Substitutions in a minibinder designed against a bacterial histidine kinase

Target sequence: MAAYRIQIYDDDPTAALVTQRGLQALLGDEVIVQATTNANEAWLACANGNVDLLIVDPSPYGAAAALIRAVRTYRPYLPILALTAYDTPGLRARMQALGVELYAAKPIELRELAPLVSQALHQVV

Starting binder sequence: MPSKEFLEKFLEFLKQADKLMDELEEKGKLPENADEVFDEWLQMLSKADDISKANEFIEDLKKYA

Folding the sequences together gives this model.
């Protein structure tokens, strides 16, 4: 059985690594977690159909918004989870307008994040 | 499957369009139907595998500045 593929986009390389390592360790062999600080790399991974969940830190907003719009255009049903250090009602509303179903604020414990990730992966069969 | 070159240009187009539309909206110059037109362009570009028309949308938006 093939593992689910999770792509992380986060402009902060330390945050990207921490999230990748944490989710990979907690979810085990059911997933392959990849992280990048490059929006083009995340976009290409999603467009090629090899990604089952995109996790985006929407800071900075512009590159993240473009990535989300591109994914929603080519992969309208690919689950997206926003994971932000700067939770505001405005940002939450912007994510919903872009079609982002799942939204979490940092700091978040991995035990709180993992159920959201698992839920997203099992919604799209 | 769209080429890597097309996909990269598509993302760059989105970055440019979002930025320009935000700037126009802040100045009260964004046409009311801009979001609908933008979405129509996105659908056409994703099916056409040809980004050349995207630059025309960007240049048209610049005329409102």
């Amino acid at each position: 059985m093939a593992a689910y593929r999770i792509q992380i986009y986060d402009d902060d390389p330390t945050a990207a690594l921490v999230t990748q390592r944490g989710l990979q360790a907690l979810l085990g062999d059911e997933v392959i977690v990849q992280a990048t600080t490059n929006a083009n790399e995340a976009w290409l991974a999603c467009a090629n159909g090899n990604v089952d969940l995109l996790i985006v830190d929407p800071s900075p907003y512009g590159a993240a918004a473009a990535l989300i719009r591109a994914v929603r255009t080519y992969r309208p049903y690919l689950p997206i989870l926003a994971l932000t250090a700067y939770d505001t009602p405005g940002l939450r509303a912007r994510m919903q307008a872009l079609g982002v179903e799942l939204y979490a604020a940092k700091p978040i414990e991995l035990r709180e994040l993992a159920p959201l990730v698992s839920q997203a992966l099992h919604q799209v069969v | 499957m769209p080429s890597k070159e097309f996909l990269e240009k598509f993302l760059e187009f989105l970055k440019q369009a979002d930025k320009l539309m935000d700037e126009l909206e802040e100045k009260g110059k964004l046409p009311e139907n801009a979001d609908e037109v933008f979405d129509e362009w996105l659908q056409m570009l994703s099916k056409a595998d040809d980004i050349s028309k995207a630059n025309e949308f960007i240049e048209d938006l610049k005329k409102y500045a």

The target is a bacterial histidine kinase, possibly a single domain of it, and the site lies on its helices. There the small side chains of A66 and A70 sit among the larger W43, L44, R69 and Y74. The 65-residue binder covers this surface mainly with L7, F10, L11 and L14 of its first helix, while its D18 and second-helix F38 meet target R69. All structures and binding effects described here are predicted by computation rather than measured. Each mutant is compared with the parent, meaning the best design so far.

L14W, in the binder's first helix, gives a large predicted loss. The leucine lies against target A66, R69 and A70, whereas the mutant cannot be placed reliably on the target. An indole ring is probably too bulky for so close an approach between helices.

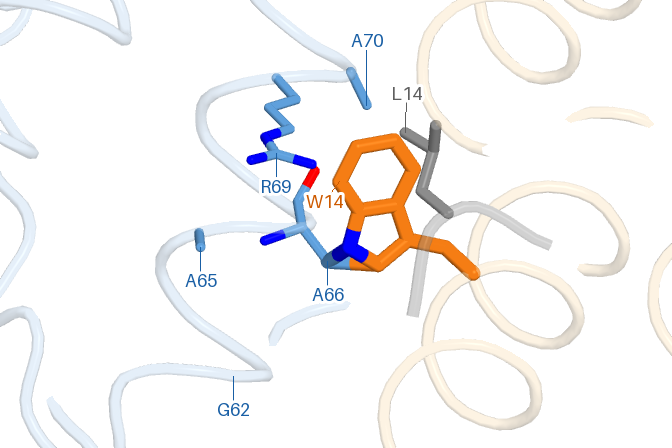
L14W near target A66, R69 and A70, with the old side chain gray, the new one orange and target residues blue. Only one of the repeated predictions is pictured each time, with dashes for its possible hydrogen bonds; the text counts only contacts that most of the models share.

L7I and L11N together are predicted to weaken binding greatly. In the parent, L7 touches target W43, L44, A47 and Y74, and L11 touches target A39, N40, W43 and A66. No dependable complex emerges for the mutant. Altered branching at position 7 or a polar amide at position 11 could each disturb this largely hydrophobic patch.

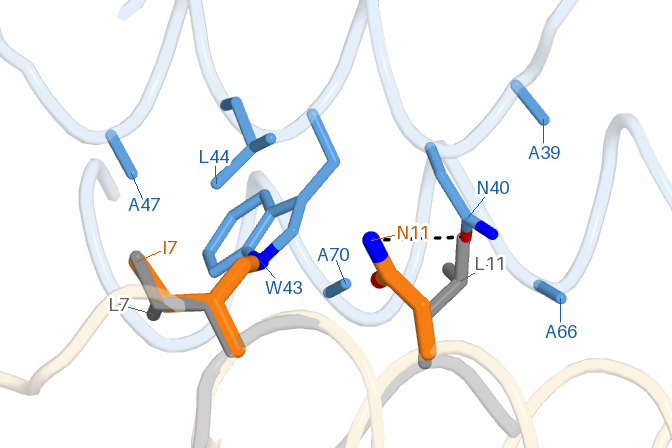
L7I and L11N with target A39, N40, W43, L44, A47 and A66.

D18Q, further along the first helix, is predicted to strengthen binding. The aspartate's salt bridge to target R69 gives way to a hydrogen bond, and the glutamine rests on target A65. Binder D35 and D39 also gain salt bridges to R69, suggesting that a neutral residue here frees the arginine to pair with the second helix. This mutant becomes the parent.

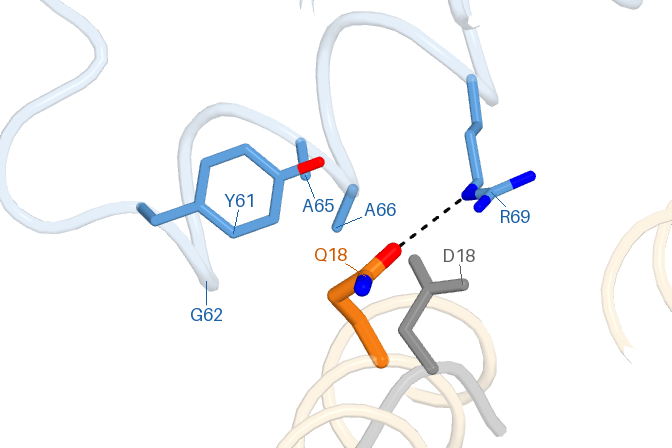
D18Q beside target Y61, A65 and R69.

E25D leaves predicted binding about the same. The first-helix glutamate forms a salt bridge with target R94, which the shorter aspartate hardly reaches. That pairing appears to contribute little, and the parent keeps E25.

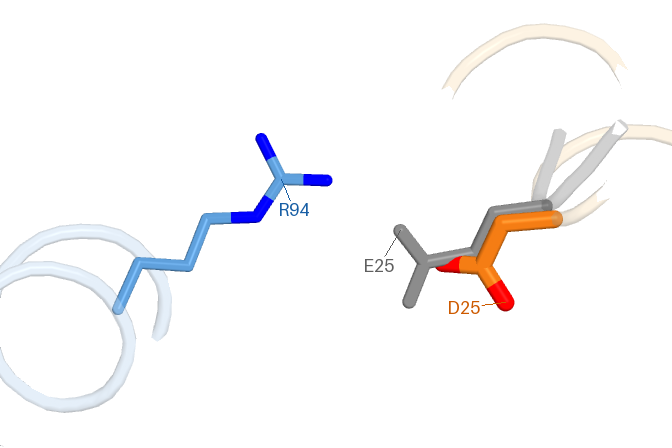
E25D and target R94.

For K19R, the predicted effect is neutral. Neither residue makes a lasting contact with the target from this first-helix position, and the charge is unchanged. The substitution is not carried forward.

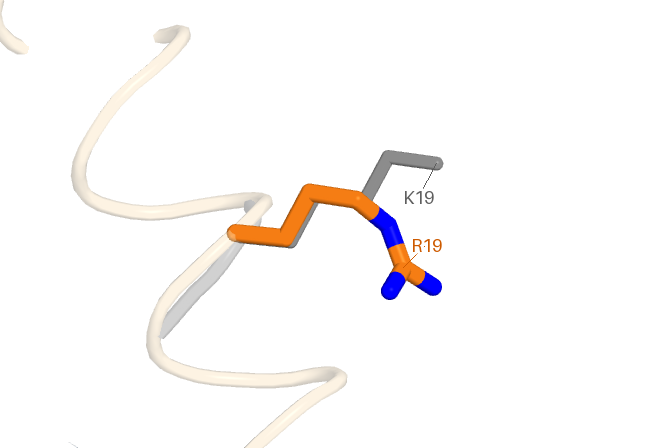
K19R, with no target residue near enough to draw.

F6L, early in the first helix, is expected to hurt. The phenylalanine only grazes target Y74, and the leucine has no persistent partner on the target. So marginal a contact does not readily explain the loss. F6 stays.

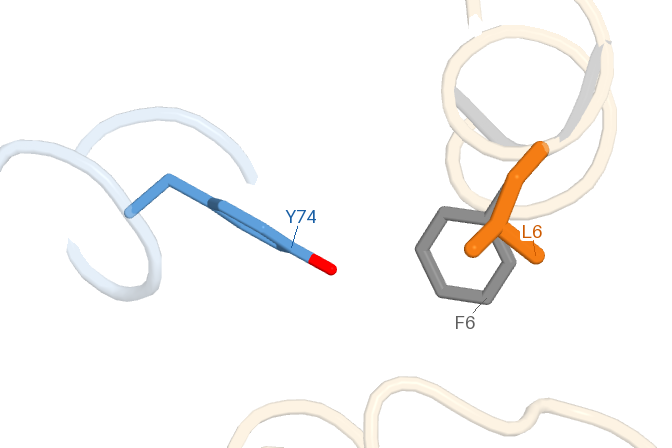
F6L next to target Y74.

The double mutant L7M and L14F is predicted to bind far worse. The parent's L7 covers the area around target W43 and L44, and its L14 lies over target A66 and A70, but the mutant has no reliable bound arrangement. Crowding by a ring at position 14 would agree with L14W, although the methionine may also contribute.

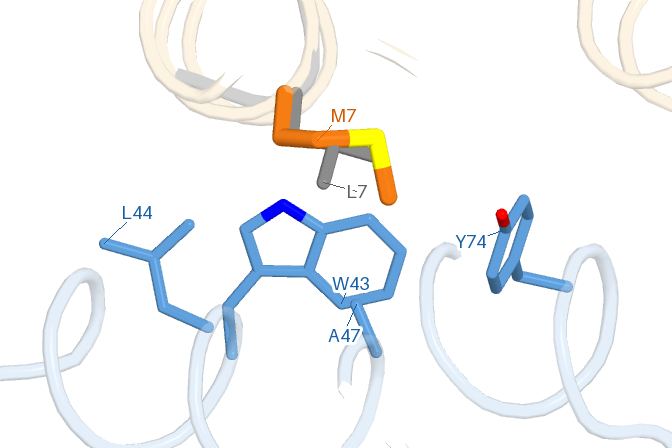
L7M among target W43, L44, A47 and Y74.

Combining F6Y with L42F has a negative predicted effect. The tyrosine, like the phenylalanine before it, only brushes target Y74. On the second helix, F42 keeps the leucine's contact with target R69 and adds T73, while binder Q18 reaches target Y61. However, binder D35 loses its salt bridge to R69, and binder S46 leaves Y74. These losses may outweigh the additions, but neither substitution can be blamed alone, and both are dropped.

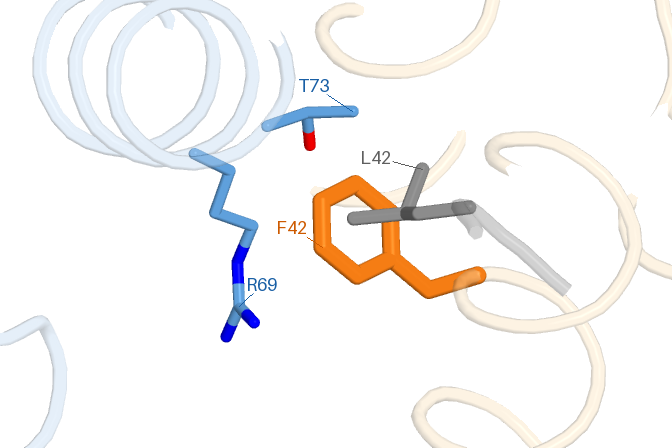
L42F with target R69 and T73.

Q18D with D35K produces a predicted loss. D18 recovers its salt bridge to target R69 but lacks the glutamine's contact with target A65. Binder K35 has no stable contact in place of the aspartate's bridge to R69, and binder D39 loses its bridge too. This fits a preference for acids on the second helix, though the two effects are not separated. The parent is unchanged.

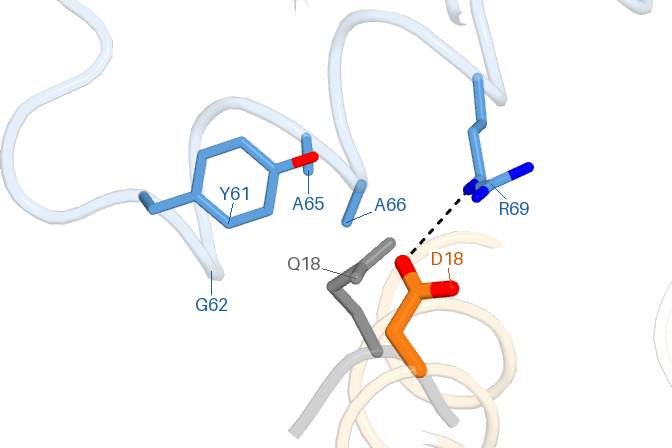
Q18D beside target Y61, A65 and R69.

D35E, on the second helix, is expected to help. Both acids form a salt bridge with target R69, and elsewhere binder L7 loses contact with target Y74. The extra methylene may let the carboxylate meet the arginine more comfortably, although the contacts alone do not show why. E35 joins Q18 in the new parent.

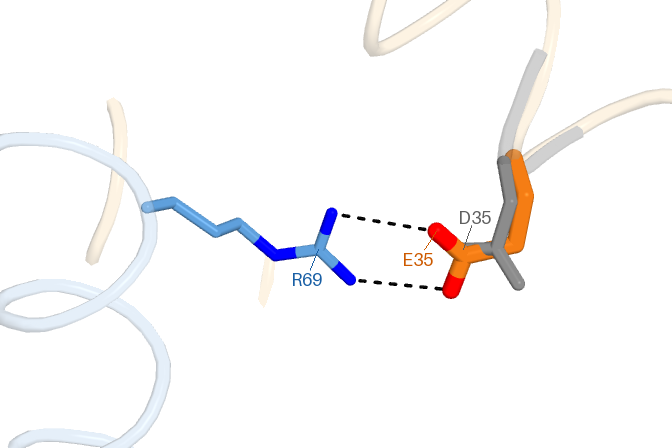
D35E and target R69.

The predicted effect of L14D is strongly negative. With the leucine gone from target A66, R69 and A70, the binder has no trustworthy placement. Even near an arginine, burying a carboxylate against alanines is probably costly. Together with the aromatic replacements, this suggests that position 14 needs both moderate size and nonpolar character.

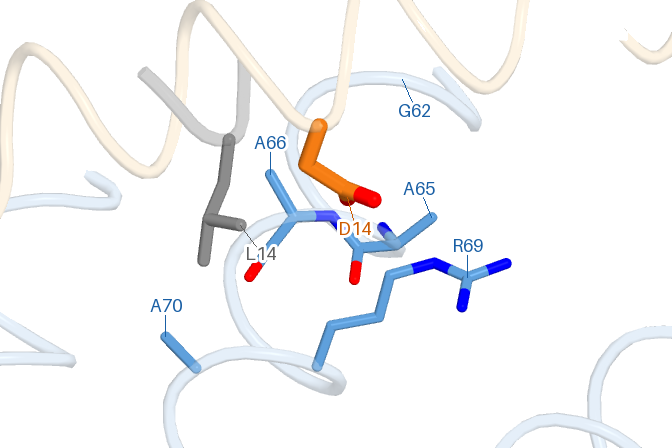
L14D near target A66, R69 and A70.

D39E makes no appreciable difference to predicted binding. Either acid pairs with target R69 from the second helix, so length seems unimportant at this position. The parent retains D39.

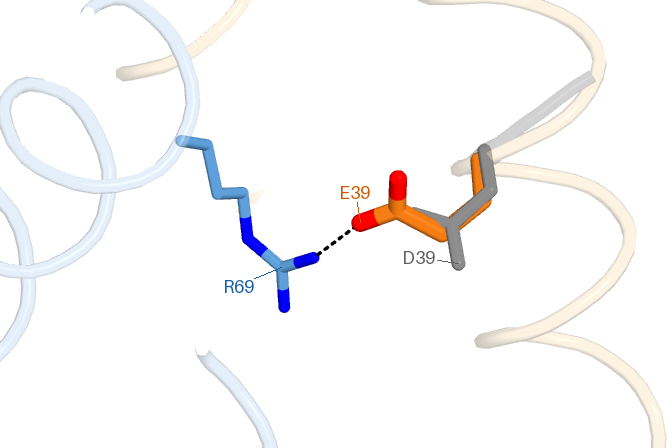
D39E and target R69.

The E25I mutant is predicted to bind about as well as the parent. Isoleucine gives up the salt bridge to target R94 and scarcely meets that residue. As with E25D, the bridge looks dispensable, perhaps because water competes for both charges. The substitution is not kept.

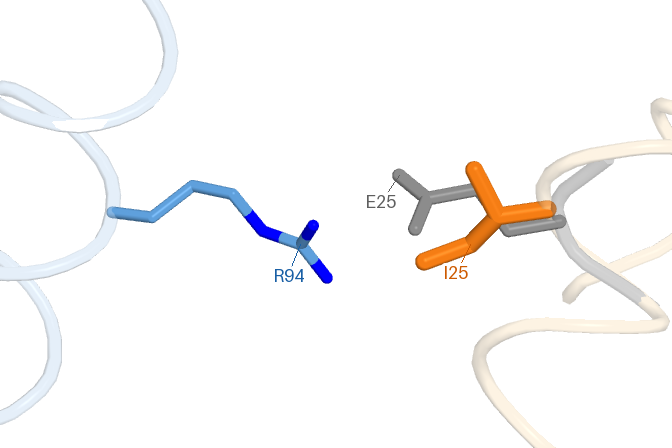
E25I next to target R94.

E8K, a charge reversal in the first helix, is expected neither to help nor to hurt. Lysine preserves the contact with target L44 but loses the hydrogen bond to target N40. Binder E12 bonds to N40 instead, which may compensate, and binder L42 parts from target R69. E8 remains in the parent.

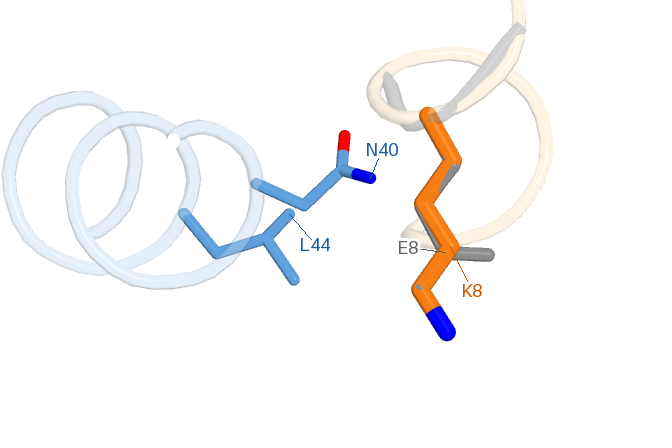
E8K with target N40 and L44.

K15I and L42I together bring a large predicted gain. On the first helix, the lysine touches target A66, whereas I15 covers both A63 and A66. On the second, residue 42 moves from target R69 to T73. Binder Q18 also picks up target Y61. A compact hydrophobic side chain plausibly suits the alanines, and I42 may leave more room around the arginine, but neither substitution is tested alone. Both are carried forward.

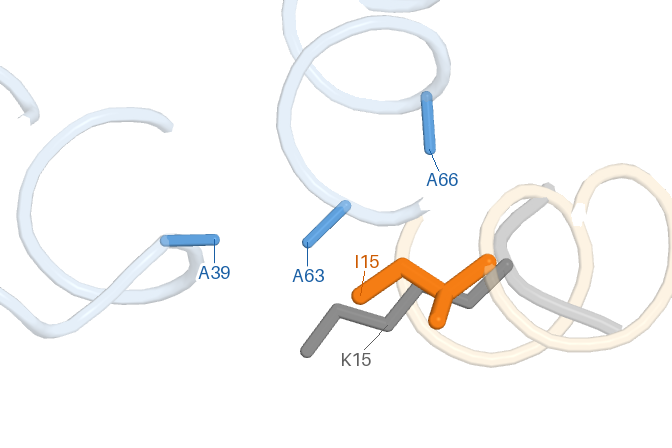
K15I near target A39, A63 and A66.

F10K is predicted to weaken binding severely. The parent's first-helix phenylalanine sits against target A70 and Y74, and the mutant yields no credible bound structure. A flexible, charged lysine is probably a poor replacement for a ring on this nonpolar surface.

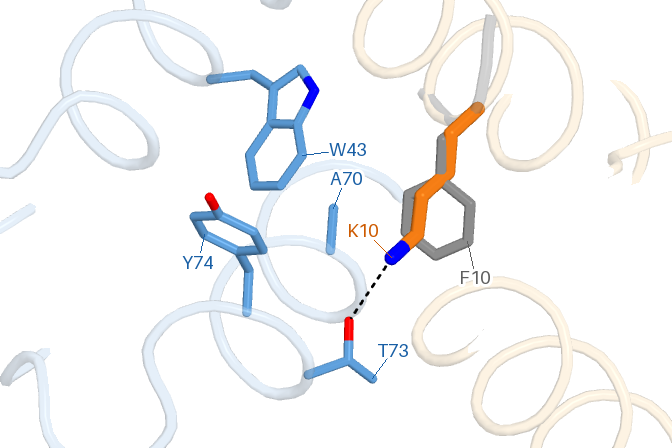
F10K among target W43, A70, T73 and Y74.

With F6I, predicted binding is essentially unchanged. The faint contact of F6 with target Y74 disappears, while binder L7 regains its own contact with that tyrosine. The contrast with F6L may reflect side-chain shape or the different parent, and the contacts do not settle which. F6 is retained.

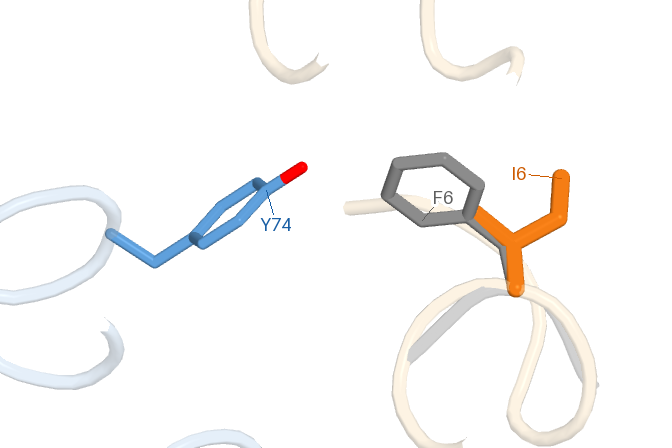
F6I next to target Y74.

The mutant carrying I15F and D49Y is predicted to bind worse. Residue 15 shifts from target A63 and A66 to G62 and A63, and binder Q18 loses its contact with G62. In a binder loop, Y49 rests on target Y74, which the aspartate only skims, and binder S46 gains a backbone hydrogen bond to Y74. The ring at position 15 may fit the alanines less well, but a cost from Y49 cannot be excluded. Neither is adopted.

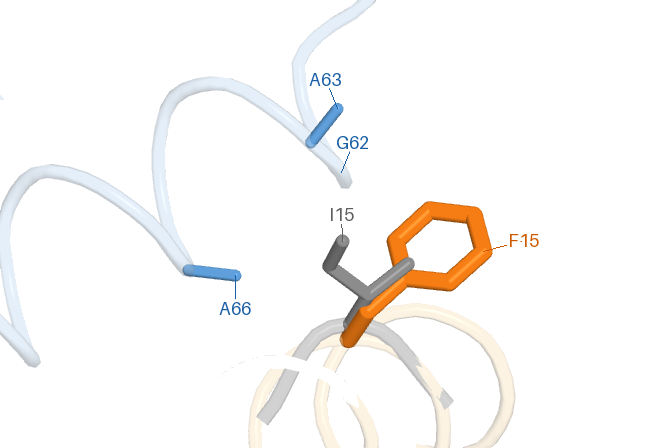
I15F with target G62, A63 and A66.

The best design overall carries K15I, D18Q, D35E and L42I. It is predicted to bind far better than the starting binder, and its interface is modelled with confidence.

Final binder sequence: MPSKEFLEKFLEFLIQAQKLMDELEEKGKLPENAEEVFDEWIQMLSKADDISKANEFIEDLKKYA

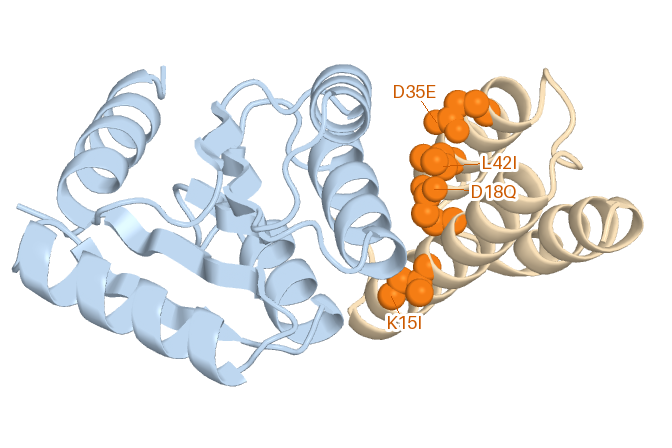
The whole final complex, with the target pale blue, the binder pale orange and side chains that differ from the start as orange spheres.

Against this target, the predictions favor a hydrophobic stripe along the binder's first helix. Leucines at 7 and 11 lie around target W43, phenylalanine at 10 meets target A70 and Y74, and leucine at 14 fits over target A66 and A70. Isoleucines at 15 and 42, favored as a pair, extend the packing to target A63 and T73. Around target R69, the preferred arrangement is a neutral hydrogen-bonding glutamine at binder position 18 with acids on the second helix: glutamate at 35, and either aspartate or glutamate at 39.

Binder positions 8, 19 and 25 tolerate the replacements tried, and position 6 gives mixed results. The predictions argue most directly against tryptophan or aspartate at 14 and lysine at 10. On the less direct evidence of double mutants, they also discourage replacing the leucines at 7 and 11, placing a positive charge at 35, or introducing aromatic rings at 15 and 42.